Fitting a minibinder to an Oceanobacillus sigma factor

A surface that mixes oily side chains, tyrosines and charges poses an awkward chemical problem: a binder must cover the nonpolar parts without stranding polar groups away from water. Here that surface belonged to an RNA polymerase sigma factor from Oceanobacillus, possibly just one domain of it, and the binder had 63 residues. All structures and outcomes were computed, not measured, with each model judged at its interface.

Target sequence: MELAERIRQQNEEAYIETMQLYGEYLTRTAFLLLKDYQLSQEIVQDTFLNAFQKIHQLENPDRLKAWLTTILLNHCRSIMRKAALKNVFPSSNDKLENSIDSNPTPEDNILGTERNLVLAHAIQQLPYKYREVIILYYYNDLAIAEISHLTKIKESTIKSRLKRGRNSLKGVLTSTGNGGGIG

Starting binder: HRRSSFSAFLIEASRAIKAEISRLMIPLLAGGADNEEEEDRLIRQLIKAYRILDALEAALARQ

In silico complex, binder last:
């Protein structure tokens, strides 16, 4: 029986299997977008809860990962929109602190190395719309057509954002001095 | 002794990956925007290398 069908039957083992299969992927995606590990864990939990309650909307079981990714992205965009509107980041629940400001965060130290954070830091300095497509394309290995389907953004726009994102990423990587310090 | 040997292996692997990252950065920054296919390939390899480095350094931290 397909995992999605077992979820429709409220099978607790299927919930656990789904979280084990996709939890790390969703958490990494959220962290790269939001820079806040605790908030990312909360959003991933909300993503699974929303998905399990709305599983009847998923017509093709083979699209469960893409569907979960869409739900996650909607939550992330909602948080980023609210933070931008108020120009204040929440500090306790759904809020973002100055993690968007590219300042180092405690989550950077939780990962255990500053060198591992060079690329994550560089990506997190990009405007959100470039950051999103860079992560989906390069970290999550989605084809442009797949990104278009799950984001509802035209492929030509995704290609343009990837080009601009690559240029911005190169600029950030050059300015960090890590190119000279890596060798 | 074994932990020391494993840590030494992780350190050397980390150095090799850092060297690969440095090698990838040169053509990426010099190649310009006109060759999107080459930029795409280089950035993909660069991200893979950083993900490997992340795993190696996490393993070192557990030592």
């Amino acid at each position: 029986m397909e995992l999605a069908e077992r979820i429709r039957q409220q099978n607790e083992e299927a919930y656990i299997e789904t979280m084990q299969l996709y939890g790390e992927y969703l958490t990494r995606t959220a962290f790269l977008l939001l820079k806040d590990y605790q908030l990312s864990q909360e959003i991933v939990q909300d993503t699974f809860l929303n998905a399990f309650q709305k599983i009847h909307q998923l017509e093709n079981p083979d699209r469960l990962k893409a569907w979960l990714t869409t739900i996650l992205l909607n939550h992330c965009r909602s948080i980023m929109r609210k933070a931008a509107l108020k120009n204040v980041f929440p500090s306790s629940n759904d809020k973002l602190e100055n993690s968007i400001d590219s300042n180092p965060t405690p989550e950077d130290n939780i990962l255990g190395t500053e060198r591992n954070l060079v690329l994550a830091h560089a990506i997190q300095q990009l405007p959100y719309k470039y950051r999103e497509v860079i992560i989906l394309y390069y970290y999550n290995d989605l084809a442009i057509a797949e990104i278009s389907h799950l984001t509802k953004i035209k492929e030509s726009t995704i290609k343009s954002r990837l080009k601009r994102g690559r240029n911005s990423l190169k600029g950030v990587l050059t300015s960090t001095g890590n190119g000279g310090g890596i060798g | 002794h074994r932990r020391s040997s494993f840590s030494a292996f992780l350190i050397e692997a980390s150095r090799a990956i850092k060297a690969e990252i440095s090698r990838l950065m040169i053509p990426l920054l010099a190649g310009g925007a006109d060759n999107e296919e080459e930029e795409d390939r280089l950035i993909r390899q660069l991200i893979k290398a950083y993900r490997i480095l992340d795993a190696l350094e996490a393993a070192l931290a557990r030592q």

The binder's second helix supplied most of the starting interface, and its first helix the rest. Each round mutated the best design so far, called the parent. Mutated residues below are always the binder's, and their contact partners the target's.

Round 1 changed Ile47 to Glu and Glu57 to Gln, and predicted affinity was lower. Ile47 had rested against target Leu119, Tyr138 and Tyr139, and Glu57 against Asn116. The variant could not be placed reliably, possibly because burying a carboxylate among nonpolar groups is costly.

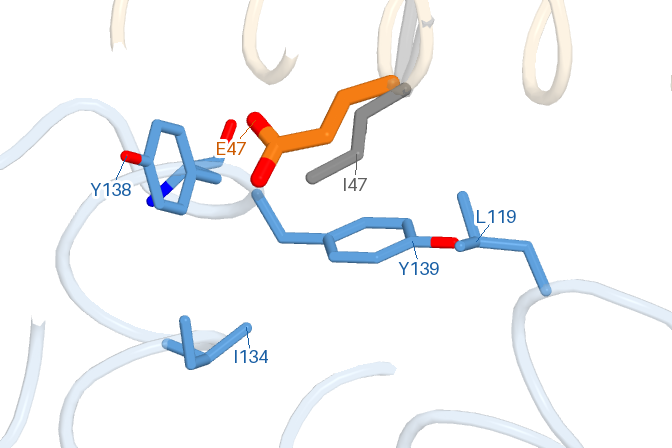
Ile47 to Glu, overlaid on the parent's pose near target Leu119, Tyr138 and Tyr139, with the old side chain gray, the new orange and the target's residues blue. In every panel, a dashed line is a polar contact in that particular model; the description keeps to bonds found in a majority of the models.

Round 2 combined Asp40 to Ile with Ile47 to Leu and ranked worse, with no dependable binding geometry. Asp40 had hydrogen-bonded to target Tyr137 and Tyr138, which an isoleucine side chain cannot do. Leucine's different branching may also have disturbed packing at position 47.

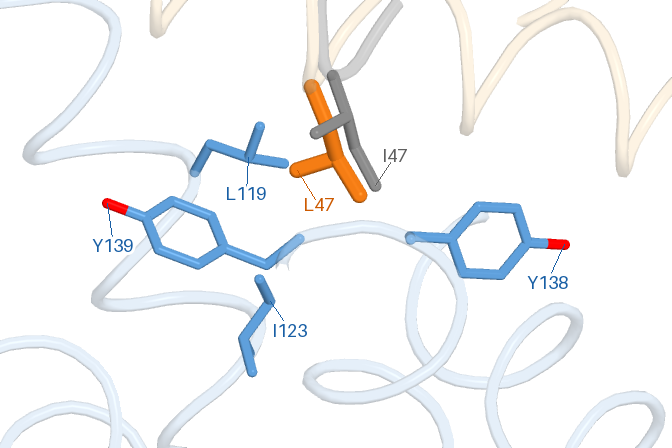
Ile47 to Leu beside target Leu119, Ile123, Tyr138 and Tyr139.

With Glu39 to Pro and Glu57 to Asp, the round 3 variant was predicted to bind worse. Its placement was uncertain. Proline removed the charge that had paired with target Arg166 and Lys170 and may have distorted the helix, while aspartate had less reach toward Asn116.

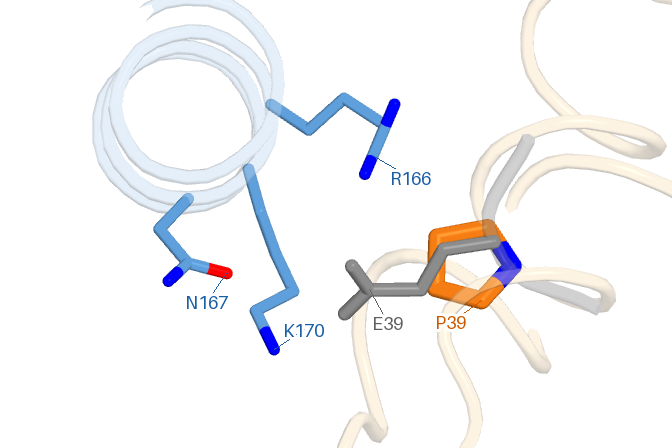
Glu39 to Pro near target Arg166, Asn167 and Lys170.

Round 4 paired Glu39 to Arg with Ile47 to Leu, lowering predicted affinity. No trustworthy complex emerged. A positive charge facing target Arg166 and Lys170 was a plausible cause, though it could not be separated from the leucine substitution.

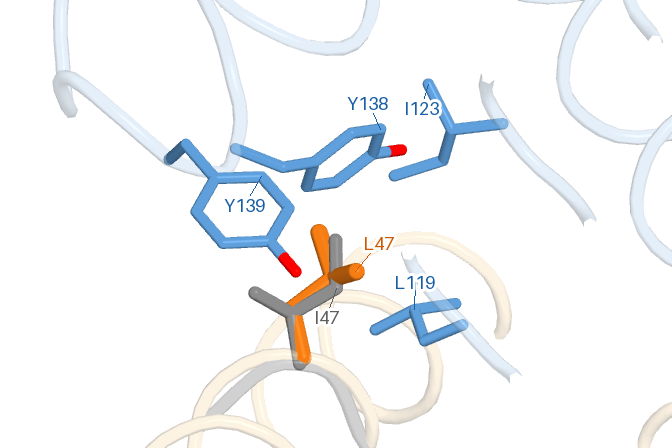
Ile47 to Leu, overlaid on the parent's pose beside target Leu119, Ile123, Tyr138 and Tyr139.

In round 5, Met25 to Gln and Arg44 to Lys left the ranking about level, so the parent stayed. Met25 had lain against target Leu173; glutamine hydrogen-bonded to that residue's backbone and to Asn178, and touched Thr174. Lysine kept arginine's hydrogen bond to Tyr137 and contact with Tyr138, but lost the salt bridge to Asp141.

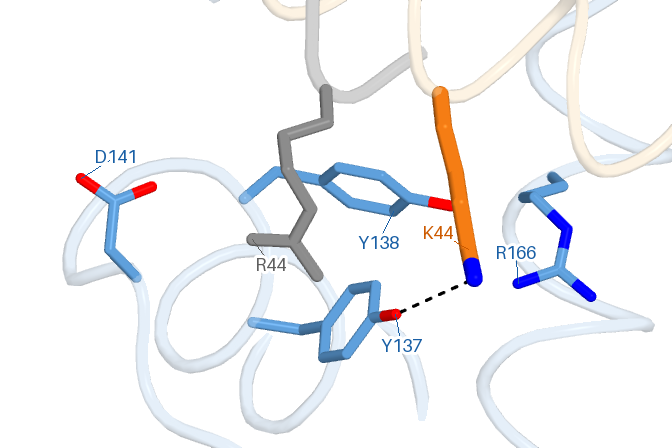
Arg44 to Lys with target Tyr137, Tyr138 and Asp141.

Round 6, Arg44 to Val with Asp54 to Asn, ranked worse. Asp54 had only grazed target Asn116, whereas Arg44 had engaged Tyr137, Tyr138 and Asp141. Valine was probably too short and nonpolar to substitute, but the model was too uncertain to show new contacts.

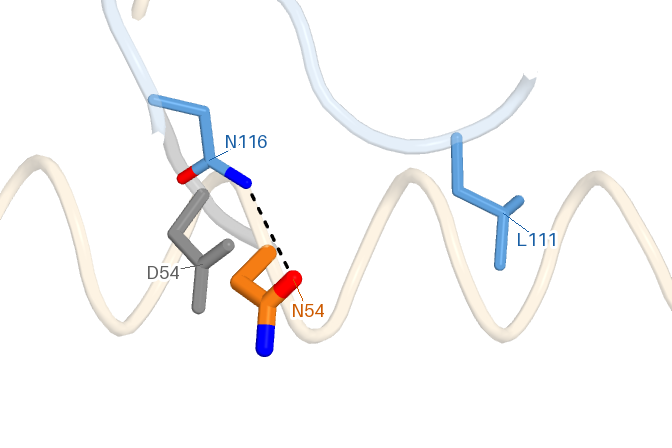
Asp54 to Asn near target Leu111 and Asn116.

Round 7 introduced Leu28 to Trp and Ala33 to Ile, and predicted affinity was far higher. Leucine had contacted target Lys170; in a shifted pose, tryptophan spread across Leu169, Lys170 and Leu173. Its broad ring plausibly covered more nonpolar surface, including the lysine's hydrocarbon stem. In the binder's loop, Ala33 had brushed Lys170 and Ile33 found no steady partner, though an indirect contribution remained possible. Both mutations entered the parent.

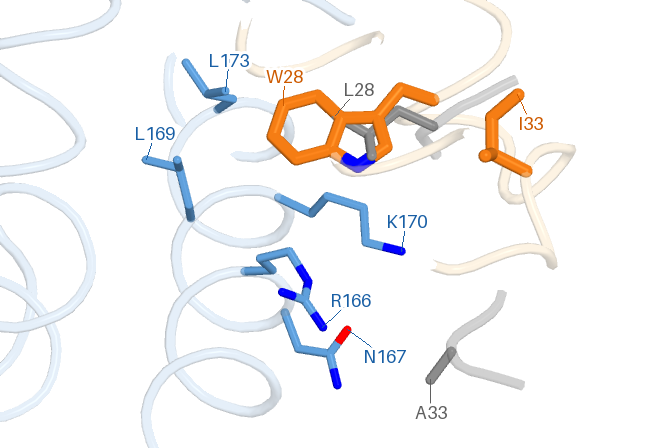
Leu28 to Trp and Ala33 to Ile with target Leu169, Lys170 and Leu173.

Round 8 changed Glu39 to Lys and Arg44 to Leu and ranked far worse, leaving the binding mode unresolved. Glu39 had formed salt bridges with target Arg166 and Lys170, and Arg44 with Asp141. Neither replacement could preserve these, and lysine probably added repulsion.

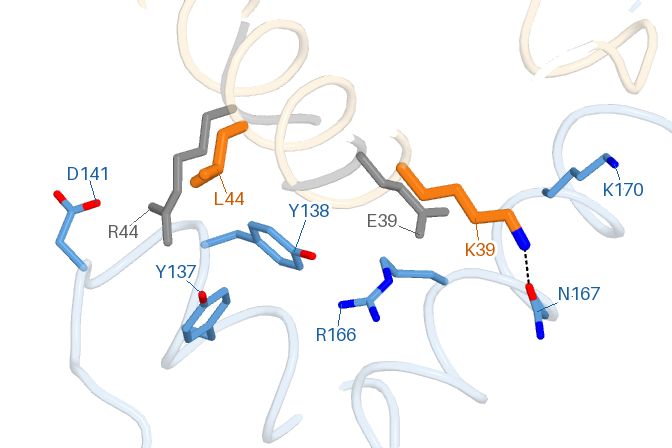
Arg44 to Leu and Glu39 to Lys with target Tyr138, Asp141, Arg166 and Lys170.

Glu36 to Phe and Leu46 to Lys, in round 9, gave much lower predicted affinity and no reliable placement. Phenylalanine could not replace the salt bridge to target Arg166. Leu46 had scarcely met Leu119, but a charge near that oily residue may also have been unwelcome.

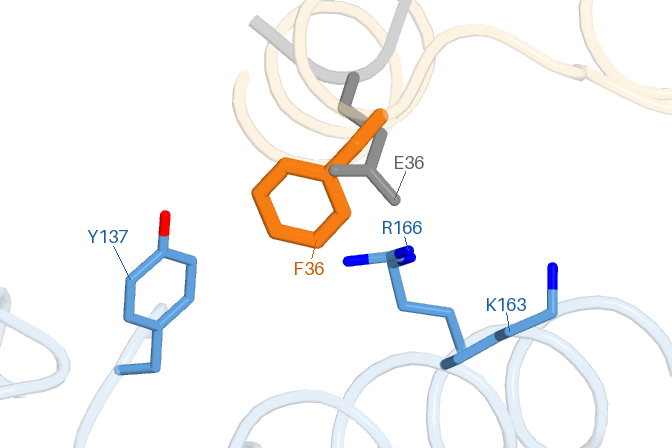
Glu36 to Phe near target Tyr137, Lys163 and Arg166.

The round 10 variant, Arg51 to Ile with Glu57 to Met, was predicted to bind worse. Isoleucine removed a positive charge near target Arg28 and settled against Tyr139. Glu57 had skimmed Glu114, and methionine made no lasting contact. These seemingly harmless changes did not explain the decline.

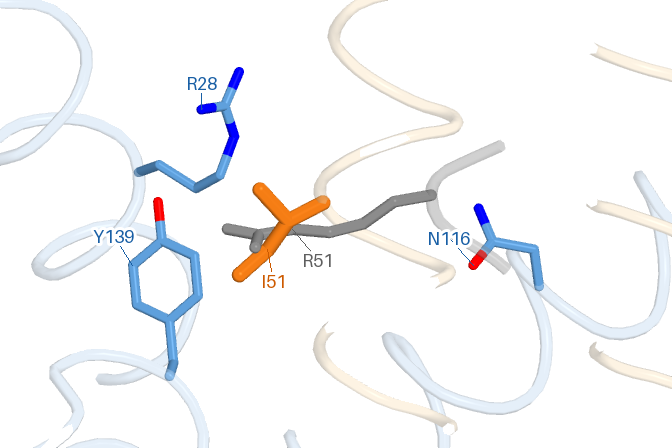
Arg51 to Ile with target Arg28, Asn116 and Tyr139.

Round 11 brought Tyr50 to Leu and Asp54 to His, which ranked better and were carried forward. The pose shifted, and position 50 went from touching target Val118 and Leu119 to touching Leu117, Leu119 and Ala120. Aspartate had met Arg115 and the Asn116 backbone; histidine instead lay against Arg28 and Tyr139, hydrogen-bonding to the tyrosine. Binder Ile47 also reached Ile123, and binder Arg51 met Tyr25, albeit near the like-charged Lys65. The new fit apparently outweighed losing the links from binder Glu39 to Lys170 and binder Asp40 to Tyr137.

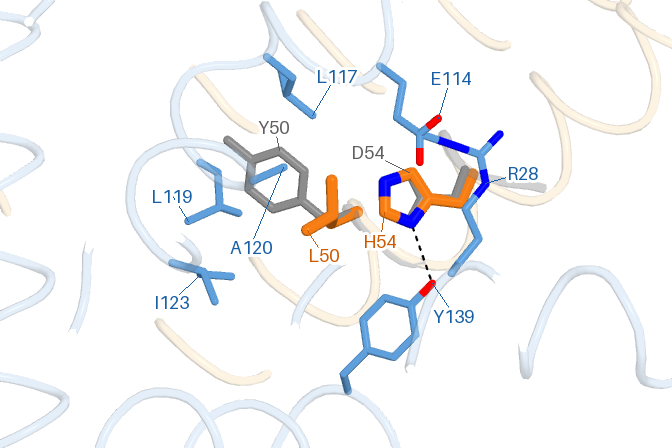
Asp54 to His and Tyr50 to Leu, with the old binder overlaid on the new pose near target Arg28, Leu117, Leu119 and Tyr139.

Round 12 changed Trp28 to Asn and Leu50 back to Tyr, and predicted affinity was far lower. No convincing arrangement was found. Small, polar asparagine probably could not cover target Leu169, Lys170 and Leu173, and tyrosine may have crowded leucine's place beside Leu117, Leu119 and Ala120.

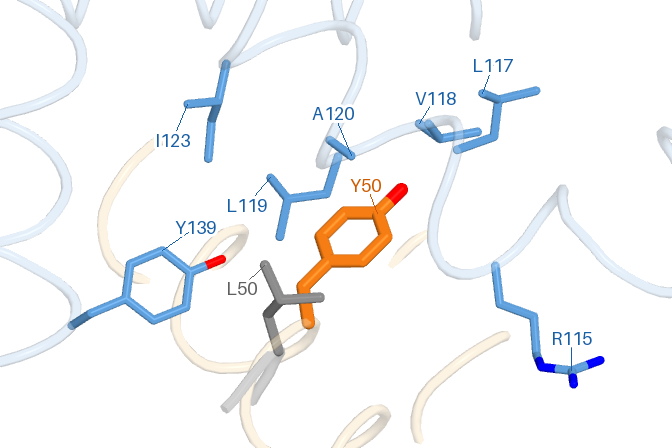
Leu50 to Tyr beside target Leu117, Leu119 and Ala120.

In round 13, Asp40 to Asn with Glu57 to Arg ranked far worse. Asparagine retained the packing and hydrogen bond to target Tyr138, while position 57 traded a salt bridge with Arg28 for one with Glu114. The original pairing may have suited this pose better, or the neutral amide may have made a poorer hydrogen bond.

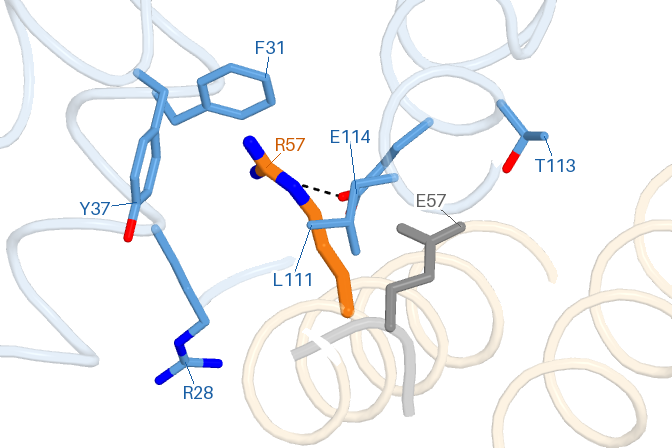
Glu57 to Arg with target Arg28, Leu111 and Glu114.

Glu39 to Asn and Ile47 to Gly gave a round 14 variant predicted to bind much worse. Its position was ill defined. Asparagine lacked the charge to pair with target Arg166, and glycine, a poor helix former, presumably left a hollow beside Ile123, Tyr138 and Tyr139.

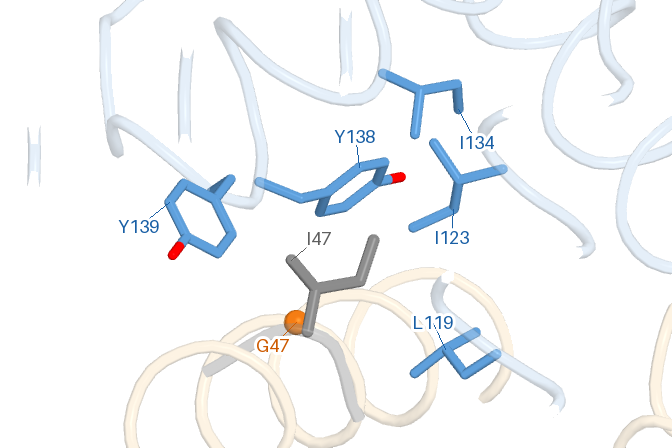
Ile47 to Gly, overlaid on the parent's pose beside target Ile123, Tyr138 and Tyr139.

Round 15 combined His54 to Lys with Ala58 to Lys, and predicted affinity was sharply lower. Lys54 kept none of histidine's contacts with target Arg28 and Tyr139, and Lys58 only brushed Glu24, where alanine had rested. Binder Ile47 lost Ile123, although binder Glu39 regained Lys170. Added positive charge near target Arg28 may have unsettled this end of the helix.

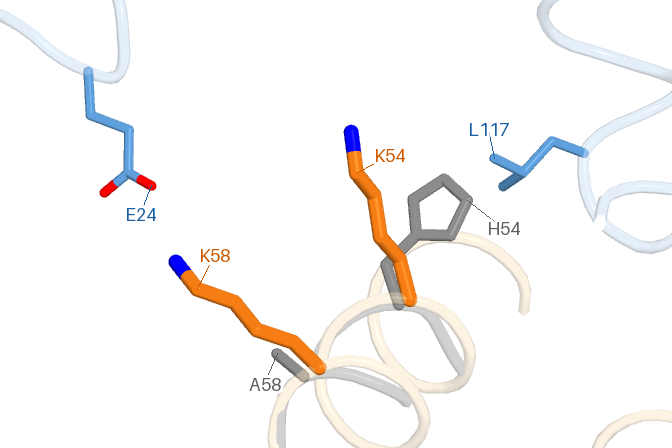
His54 to Lys and Ala58 to Lys, with the old binder overlaid on the new pose near target Glu24 and Leu117.

Round 16, Glu36 to Tyr with Arg62 to Tyr, ranked far worse. Position 36 exchanged a salt bridge with target Lys163 for packing and a hydrogen bond with Arg166, and position 62 lost its faint contact with Glu24. Binder Arg51 gained a salt bridge to Asp141, but binder Ile47 slipped from Ile123. The new contacts seemingly could not repay the lost charge pairing and packing.

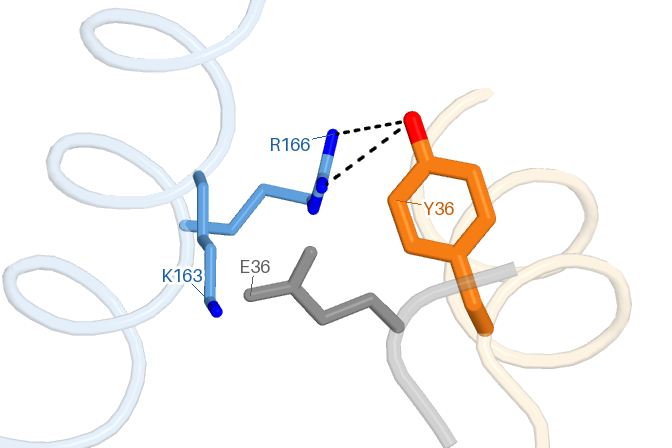
Glu36 to Tyr with target Lys163 and Arg166.

Round 17 introduced Ile47 to Phe and Ala58 to Asp; predicted affinity was higher, and both joined the parent. Phenylalanine kept isoleucine's contacts with target Ile123, Tyr138 and Tyr139 and extended to Ile134 and Leu169, suggesting that the pocket had room to spare. Asp58 stayed against Glu24 despite their like charges and formed a salt bridge with Arg28. Binder Leu50 also gained Tyr139, and binder Arg51 hydrogen-bonded to the Tyr138 backbone. Either mutation could have driven the gain.

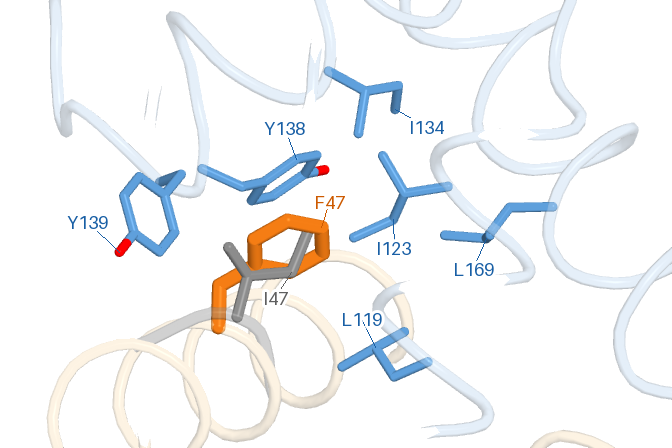
Ile47 to Phe among target Ile123, Ile134, Tyr138, Tyr139 and Leu169.

In round 18, Arg44 to Lys and Glu57 to Asp left predicted affinity essentially unchanged, and the parent was retained. Lysine again held target Tyr137 and Tyr138 without Asp141. Glu57 had paired with Arg28 and touched Leu111, whereas aspartate hardly reached Arg28. Neither salt bridge appeared essential in this design.

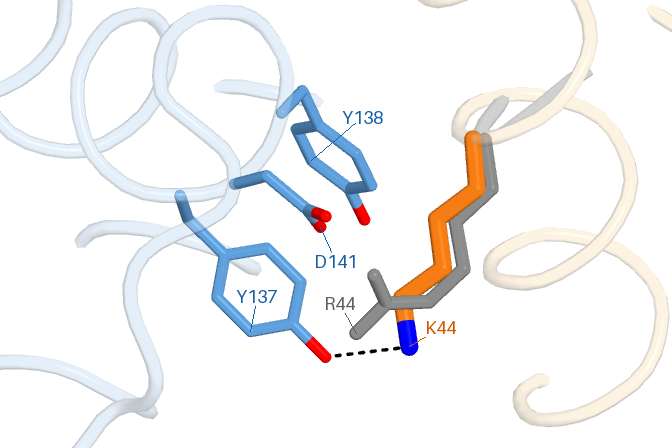
Arg44 to Lys beside target Tyr137, Tyr138 and Asp141.

The best design came from round 17 and ranked far better than the start, with a confidently predicted interface. It carried Leu28 to Trp, Ala33 to Ile, Ile47 to Phe, Tyr50 to Leu, Asp54 to His and Ala58 to Asp.

Final binder: HRRSSFSAFLIEASRAIKAEISRLMIPWLAGGIDNEEEEDRLIRQLFKALRILHALEDALARQ

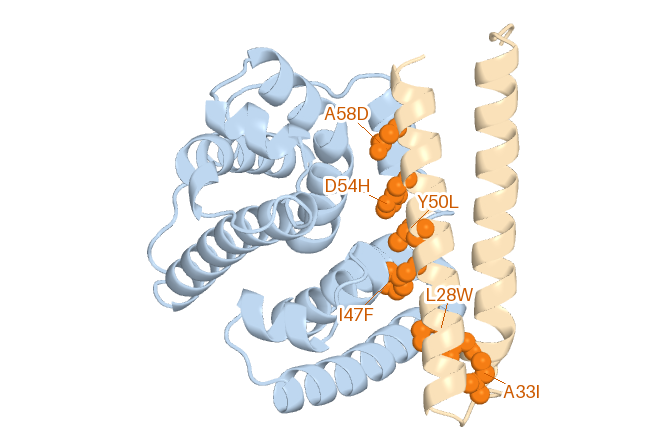
The final complex, with the target pale blue, the binder pale orange and side chains that differ from the start as orange spheres.

Because mutations came in pairs, the preferences of single positions remained inferences. The predictions favored large aromatic side chains at binder position 28, over target Leu169, Lys170 and Leu173, and at 47, among Ile123, Ile134, Tyr138 and Tyr139. They also favored leucine at 50 against Leu119, and a hydrogen-bonding histidine ring at 54 against Arg28 and Tyr139.

Around that core, the favored designs kept acids at binder positions 36 and 39 facing target Arg166, aspartate at 40 bonding to Tyr138, a long basic residue at 44 beside Tyr137, and acids at 57 and 58 near Arg28. Swaps preserving charge at 44 and 57 were tolerated together. The predictions disfavored variants that removed those acids, put nonpolar residues at 44, placed small or polar ones at 28 or 47, or added positive charge at 54, 57 or 58.